Interviewer: The target is a HEPN domain-containing protein from Eubacteriales: MLNENRISLARYRLAAAKENYEVTELLLNESKYKDAVNRAYYCIFNSMRAVLALEAVDFKKHSAVISYFRQNYIKTGIFETENSNIIGSAFFIRNQSDYEDFFVVSKEDAAIQCTNAKRFHTAVETFLHKYLVT

The starting design is an 80-residue minibinder: MTDEEIIKQELEKALEEAADELGPDFQKQSEFILDVLRGAVDIEARKLARKNGGKPVPLEEVIKKLIELMKRMKKFAEEQ

The predicted pose of the binder on its target:
Amino acid sequence: MLNENRISLARYRLAAAKENYEVTELLLNESKYKDAVNRAYYCIFNSMRAVLALEAVDFKKHSAVISYFRQNYIKTGIFETENSNIIGSAFFIRNQSDYEDFFVVSKEDAAIQCTNAKRFHTAVETFLHKYLVT
Amino acid sequence: MTDEEIIKQELEKALEEAADELGPDFQKQSEFILDVLRGAVDIEARKLARKNGGKPVPLEEVIKKLIELMKRMKKFAEEQ
């Protein structure tokens, strides 16, 4: 039986993910493409952390969260394989600013990330629905 | 087929060939970065197509780019 603390944390993180998606849309509409891809990543990241809350699993490193989610929720068939590509693309483009002139975030790239963040969040929301309904 | 689509297919092929050539020990050690690069192929293909003025990039240059990206992303992931 899941305890109330795990469910409350999952609900909180899923809501935080949705807020990040809403900010992603606003930033995209304001042509703030670098900022939009950053917020799209946090939508995806917090969606993953919402799922992990049900197991009371948390990691300090982003790569550990992502690897755990891929191994336990994607490779197992719980989420479609395309979600692994969504995570990888979001992680890659978010970190472009750490490599000066490595990659410039275009409008098209930002729009794709926004669509991907919504798709990923919706998939997680659907999965969590049966646990979060009271 | 567009130049971007051709480069995307070559990047996917080169990534999987490089992973196979480096063996299962490397694949285990680099699994996270390989997964990240699989997700990033569209972005890199578009960048390469623009840089070359629409001309195909030689396969050797594509492979060198993928290896460089794996090394940089591994370093970045260790810092996160």

Where is the site?

Designer: On a mostly helical surface of the target, including Ser63 to Arg70, Asn85 to Glu100, and Glu108 to Gln113. The starting binder has no reliable placement there. Every structure and outcome here is computed, not measured in a lab.

Interviewer: Is Phe32Arg, in the binder's second helix, predicted to weaken binding?

Designer: Phe32 has no defined partners to begin with. Yes, it is. The mutant also fails to settle, so contacts can't explain the drop.

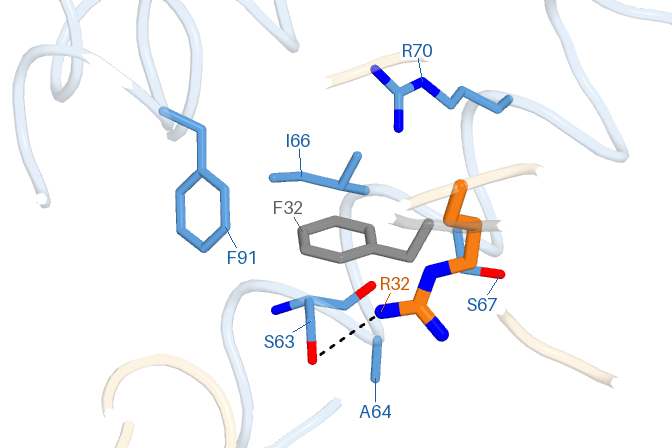
Phe32Arg near target Ser63, Ile66 and Phe91, with the old side chain gray, the new one orange and target residues blue. Each close-up shows one of several predicted models, with close polar atoms joined by dashes; the text counts only contacts that most of the models share.

Interviewer: Is Val36Tyr, a turn along, an improvement?

Designer: Val36 likewise has no known contacts yet. No, it's a predicted step backward. Placement stays uncertain, and tyrosine may simply be too bulky.

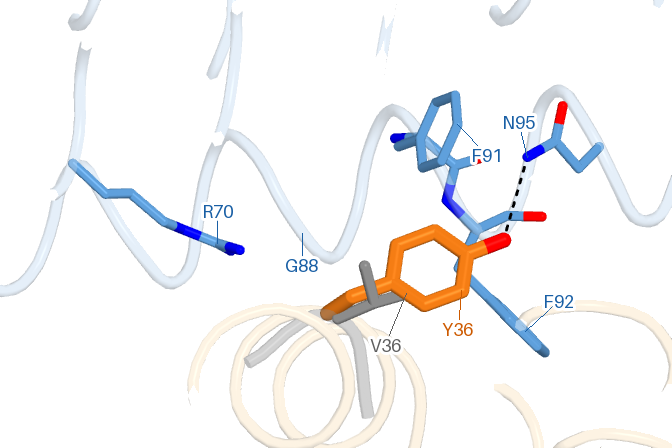
Val36Tyr near target Phe91 and Phe92.

Interviewer: Does Lys65Gln, in the third helix, impair binding?

Designer: Lys65 has no established partner either. No, predicted binding improves greatly, and this becomes the running best. The binder now docks convincingly, yet Gln65 makes no lasting target contact, so the benefit of removing this charge is presumably indirect.

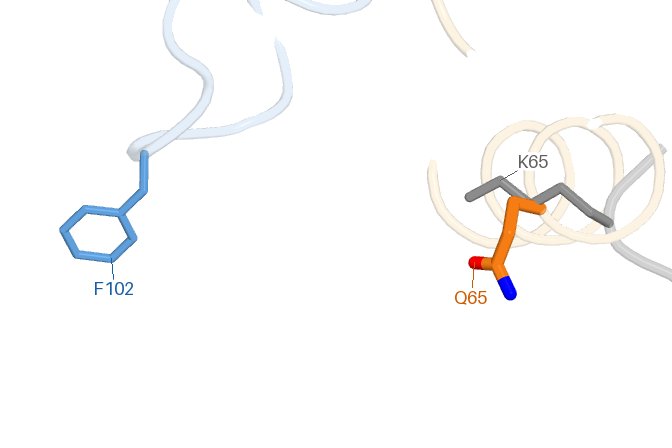
Lys65Gln near target Phe102.

Interviewer: Rate Arg46Val: helps, hurts or neutral?

Designer: Arg46, in the second helix, lies against target Glu108 and forms a salt bridge with Asp109. The mutation hurts predicted binding badly. The docking dissolves, probably because short, uncharged valine cannot pair with that acidic patch.

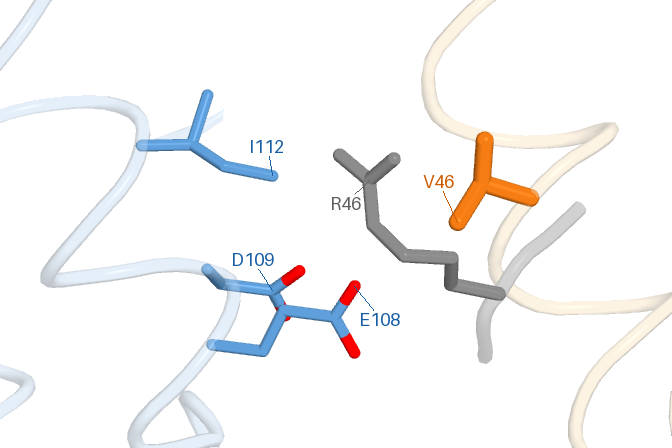
Arg46Val near target Glu108 and Asp109.

Interviewer: Is Arg38Val worth synthesizing for tighter binding?

Designer: Arg38, on the same helix, only grazes target Asn85. Yes, likely: predicted binding improves, and we carry it forward. Val38 grazes Asn85 too. Binder Gln80 gains a backbone hydrogen bond to target Lys61, while binder Gly39 loses one to target Ser89. That trade doesn't clearly explain the gain.

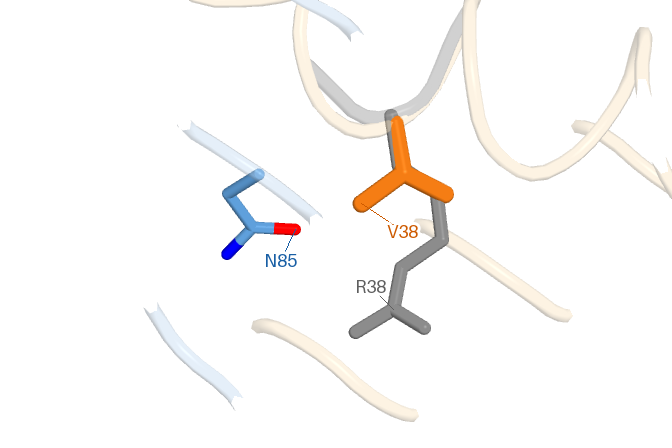
Arg38Val near target Asn85.

Interviewer: Do Glu4Asp and Val36Ala together weaken binding?

Designer: Glu4, in the first helix, hydrogen-bonds to target Asn85, and Val36 nestles against target Phe91 and Phe92. Yes, severely, in the prediction. No dependable docking remains. Both side chains shorten, so lost polar reach or lost hydrophobic packing could be responsible.

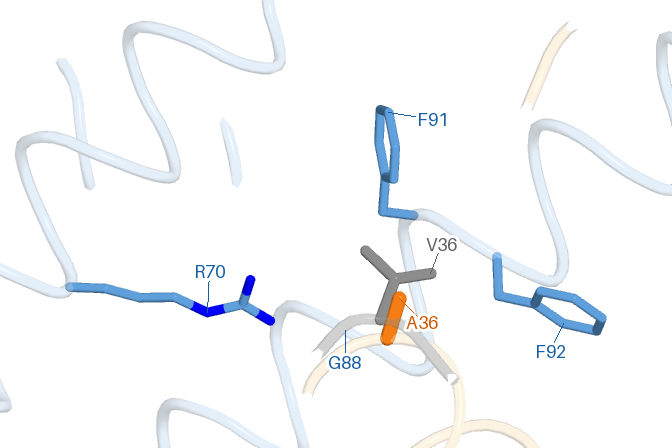
Val36Ala near target Phe91 and Phe92.

Interviewer: Does Glu12Ala improve on the running best?

Designer: Glu12, in the first helix, has no persistent target contact. No, it's predicted to be on par, so Glu12 stays. Alanine makes no lasting contact either. Binder Gln80's bond to target Lys61 disappears, suggesting it matters little.

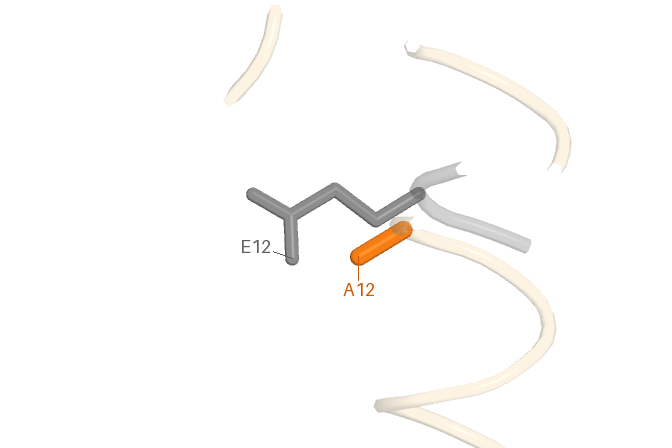
Glu12Ala, with no target residue close enough to draw.

Interviewer: Does Arg46Val with Lys47Thr impair binding?

Designer: Arg46 holds target Glu108 and Asp109, while its neighbor Lys47 brushes target Gln96. Yes, predicted binding is heavily impaired, and the binder loses its placement. Arg46Val did that alone earlier, so we learn little about threonine.

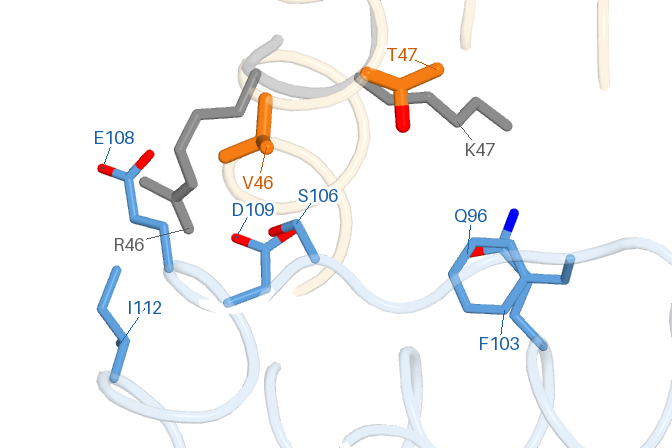
Arg46Val and Lys47Thr laid onto the earlier design's pose, near target Gln96, Glu108 and Asp109.

Interviewer: How would you rate Asp35Tyr?

Designer: Asp35, in the second helix, rests against target Arg70. The change hurts predicted binding sharply, leaving no clear docking. A small acid complements arginine's positive charge, and a large neutral ring probably cannot substitute.

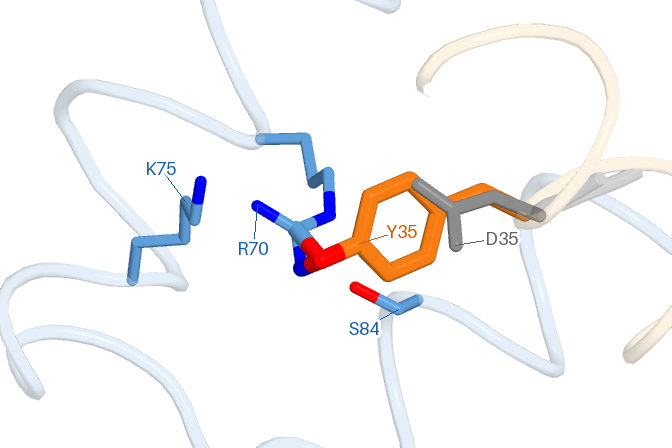
Asp35Tyr near target Arg70 and Lys75.

Interviewer: Is Ala40Gly with Leu69Tyr worth making?

Designer: From the second and third helices, both contact target Phe92, and Leu69 also meets target Gln96. Yes, probably: predicted binding improves, giving a new running best. Gly40 only skims Phe92, while Tyr69 keeps leucine's partners and adds target Glu100. Binder Leu37 now reaches Phe92, and Gly39 regains its bond to target Ser89. Binder Phe76 loses target Asn95, and Gln80 loses target Lys61.

Glycine may let the helix sit closer while tyrosine covers more surface, but neither can be credited alone.

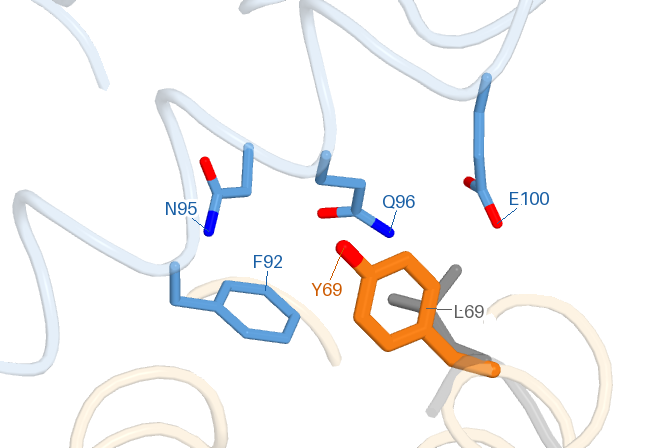
Leu69Tyr near target Phe92, Gln96 and Glu100.

Interviewer: Do Phe32Asn and Leu66Arg weaken binding?

Designer: Phe32 sits against target Ser63, Ile66 and Phe91, and the binder's Leu66, in the third helix, against target Phe92. Yes, the predicted loss is large, with no stable placement left. Both put polar groups on hydrophobic partners, so either could be the cause.

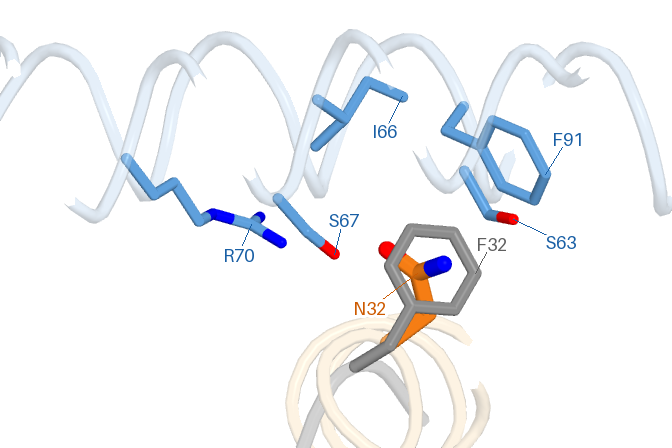
Phe32Asn laid onto the earlier design's pose, near target Ser63, Ile66 and Phe91.

Interviewer: Is Glu44Ile an improvement?

Designer: Glu44, in the second helix, lightly touches target Phe92 and Gln96. No, the prediction is a step backward. Ile44 presses on Phe92, but binder Tyr69 loses target Glu100. The added packing may displace a useful neighbor.

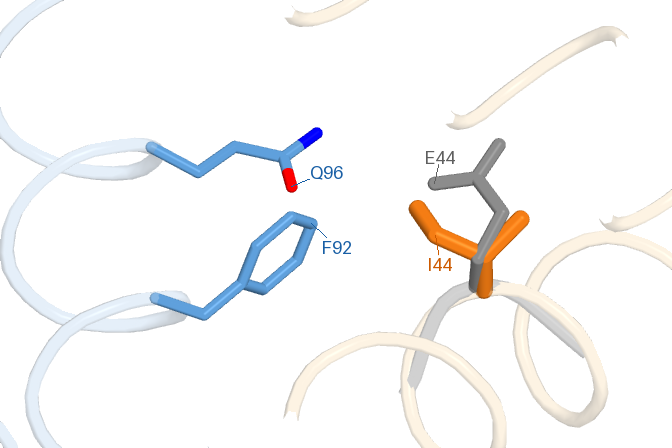
Glu44Ile near target Phe92 and Gln96.

Interviewer: Does Gln29Phe with Ile43Lys impair binding?

Designer: In the second helix, Gln29 just reaches target Ser63, while Ile43 fits against target Ser89, Phe92 and Ile93. Yes, predicted binding suffers greatly, and the docking becomes unreliable. Burying lysine's charge in that greasy patch is a plausible cause, though Phe29 may contribute.

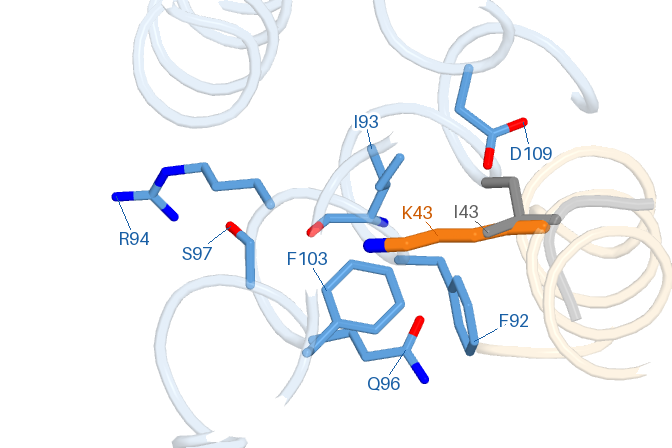
Ile43Lys laid onto the earlier design's pose, near target Phe92, Ile93 and Gln96.

Interviewer: Does Gly40Leu help, hurt or do nothing?

Designer: Gly40 makes only glancing contact with target Phe92. Leucine is predicted to hurt a great deal. The binder no longer docks clearly. Since alanine and glycine both fit, the space probably admits only small residues.

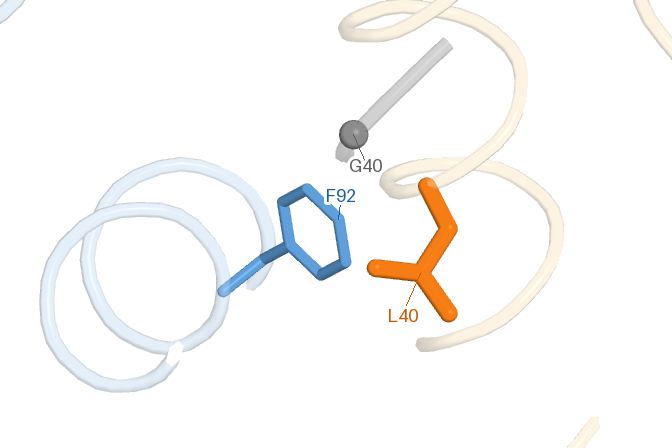
Gly40Leu near target Phe92.

Interviewer: Is Arg46Lys worth synthesizing?

Designer: Arg46 leans on target Glu108 and pairs with Asp109. No, the mutant is expected to bind worse. Lys46 still touches Glu108, but its salt bridge moves there from Asp109, and binder Ile43 loses target Ser89. Given valine's larger loss, charge seems important, with arginine's longer reach and broader head fitting best.

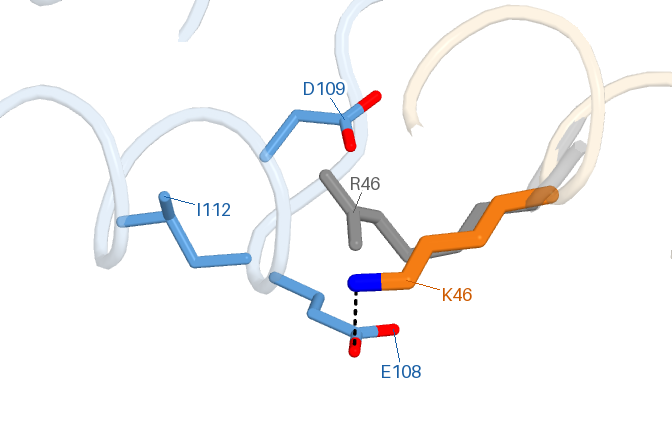
Arg46Lys near target Glu108 and Asp109.

Interviewer: Does Phe32Asn alone weaken binding?

Designer: Phe32 covers target Ser63, Ile66 and Phe91. Yes, predicted binding falls steeply. Asn32 keeps no consistent target contact. This mutation could explain the earlier double mutant's loss, leaving Leu66Arg unresolved. With arginine also unfavorable, the position appears to need a large hydrophobic group.

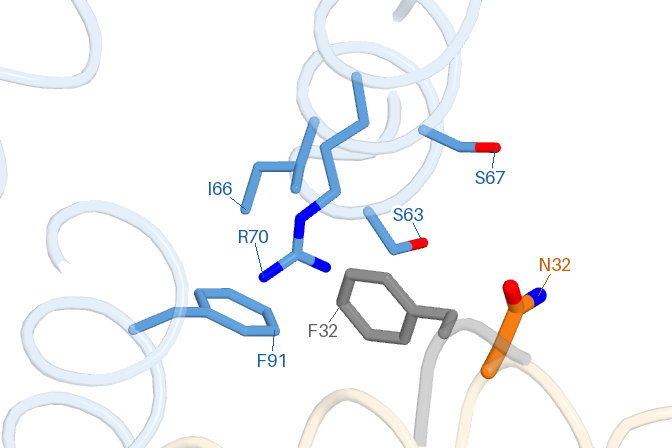
Phe32Asn near target Ser63, Ile66 and Phe91.

Interviewer: Which design comes out best?

Designer: The one carrying Arg38Val, Ala40Gly, Lys65Gln and Leu69Tyr, with a confidently modelled interface and far better predicted binding than the start: MTDEEIIKQELEKALEEAADELGPDFQKQSEFILDVLVGGVDIEARKLARKNGGKPVPLEEVIKQLIEYMKRMKKFAEEQ

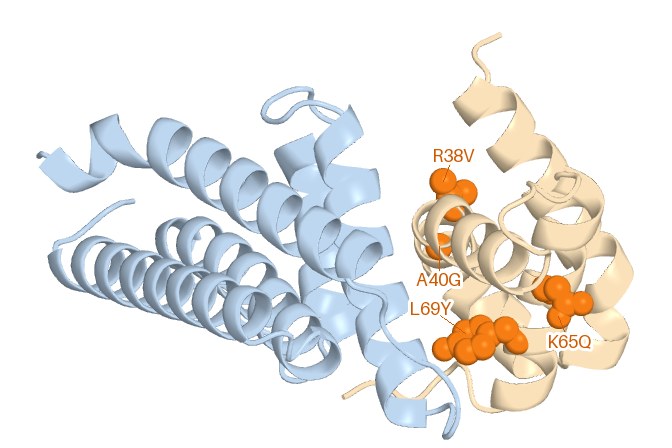
The final complex, with the target pale blue, the binder pale orange and side chains that differ from the start as orange spheres.

Interviewer: What does this target want from a binder?

Designer: The predictions favor a hydrophobic center edged with complementary charges. The binder's Phe32, Val36, Leu37, Ile43, Leu66 and Tyr69 together cover target Ile66, Phe91, Phe92 and Ile93. Position 40 should stay small, with neighboring Gly39 bonding through its backbone to target Ser89.

At the edges, binder Glu31 and Asp35 pair with target Lys75 and Arg70. Binder Arg46 and Arg50 pair with target Asp109, and binder Lys47 and Arg72 with target Glu100. Several of these pairs are never probed individually. Away from the main contacts, Gln65 and Val38 are favored over the original basic residues, for unclear reasons.

The predictions argue against polar replacements for Phe32, bulky residues at 35, 36 or 40, isoleucine at 44, and replacing Arg46, even with lysine.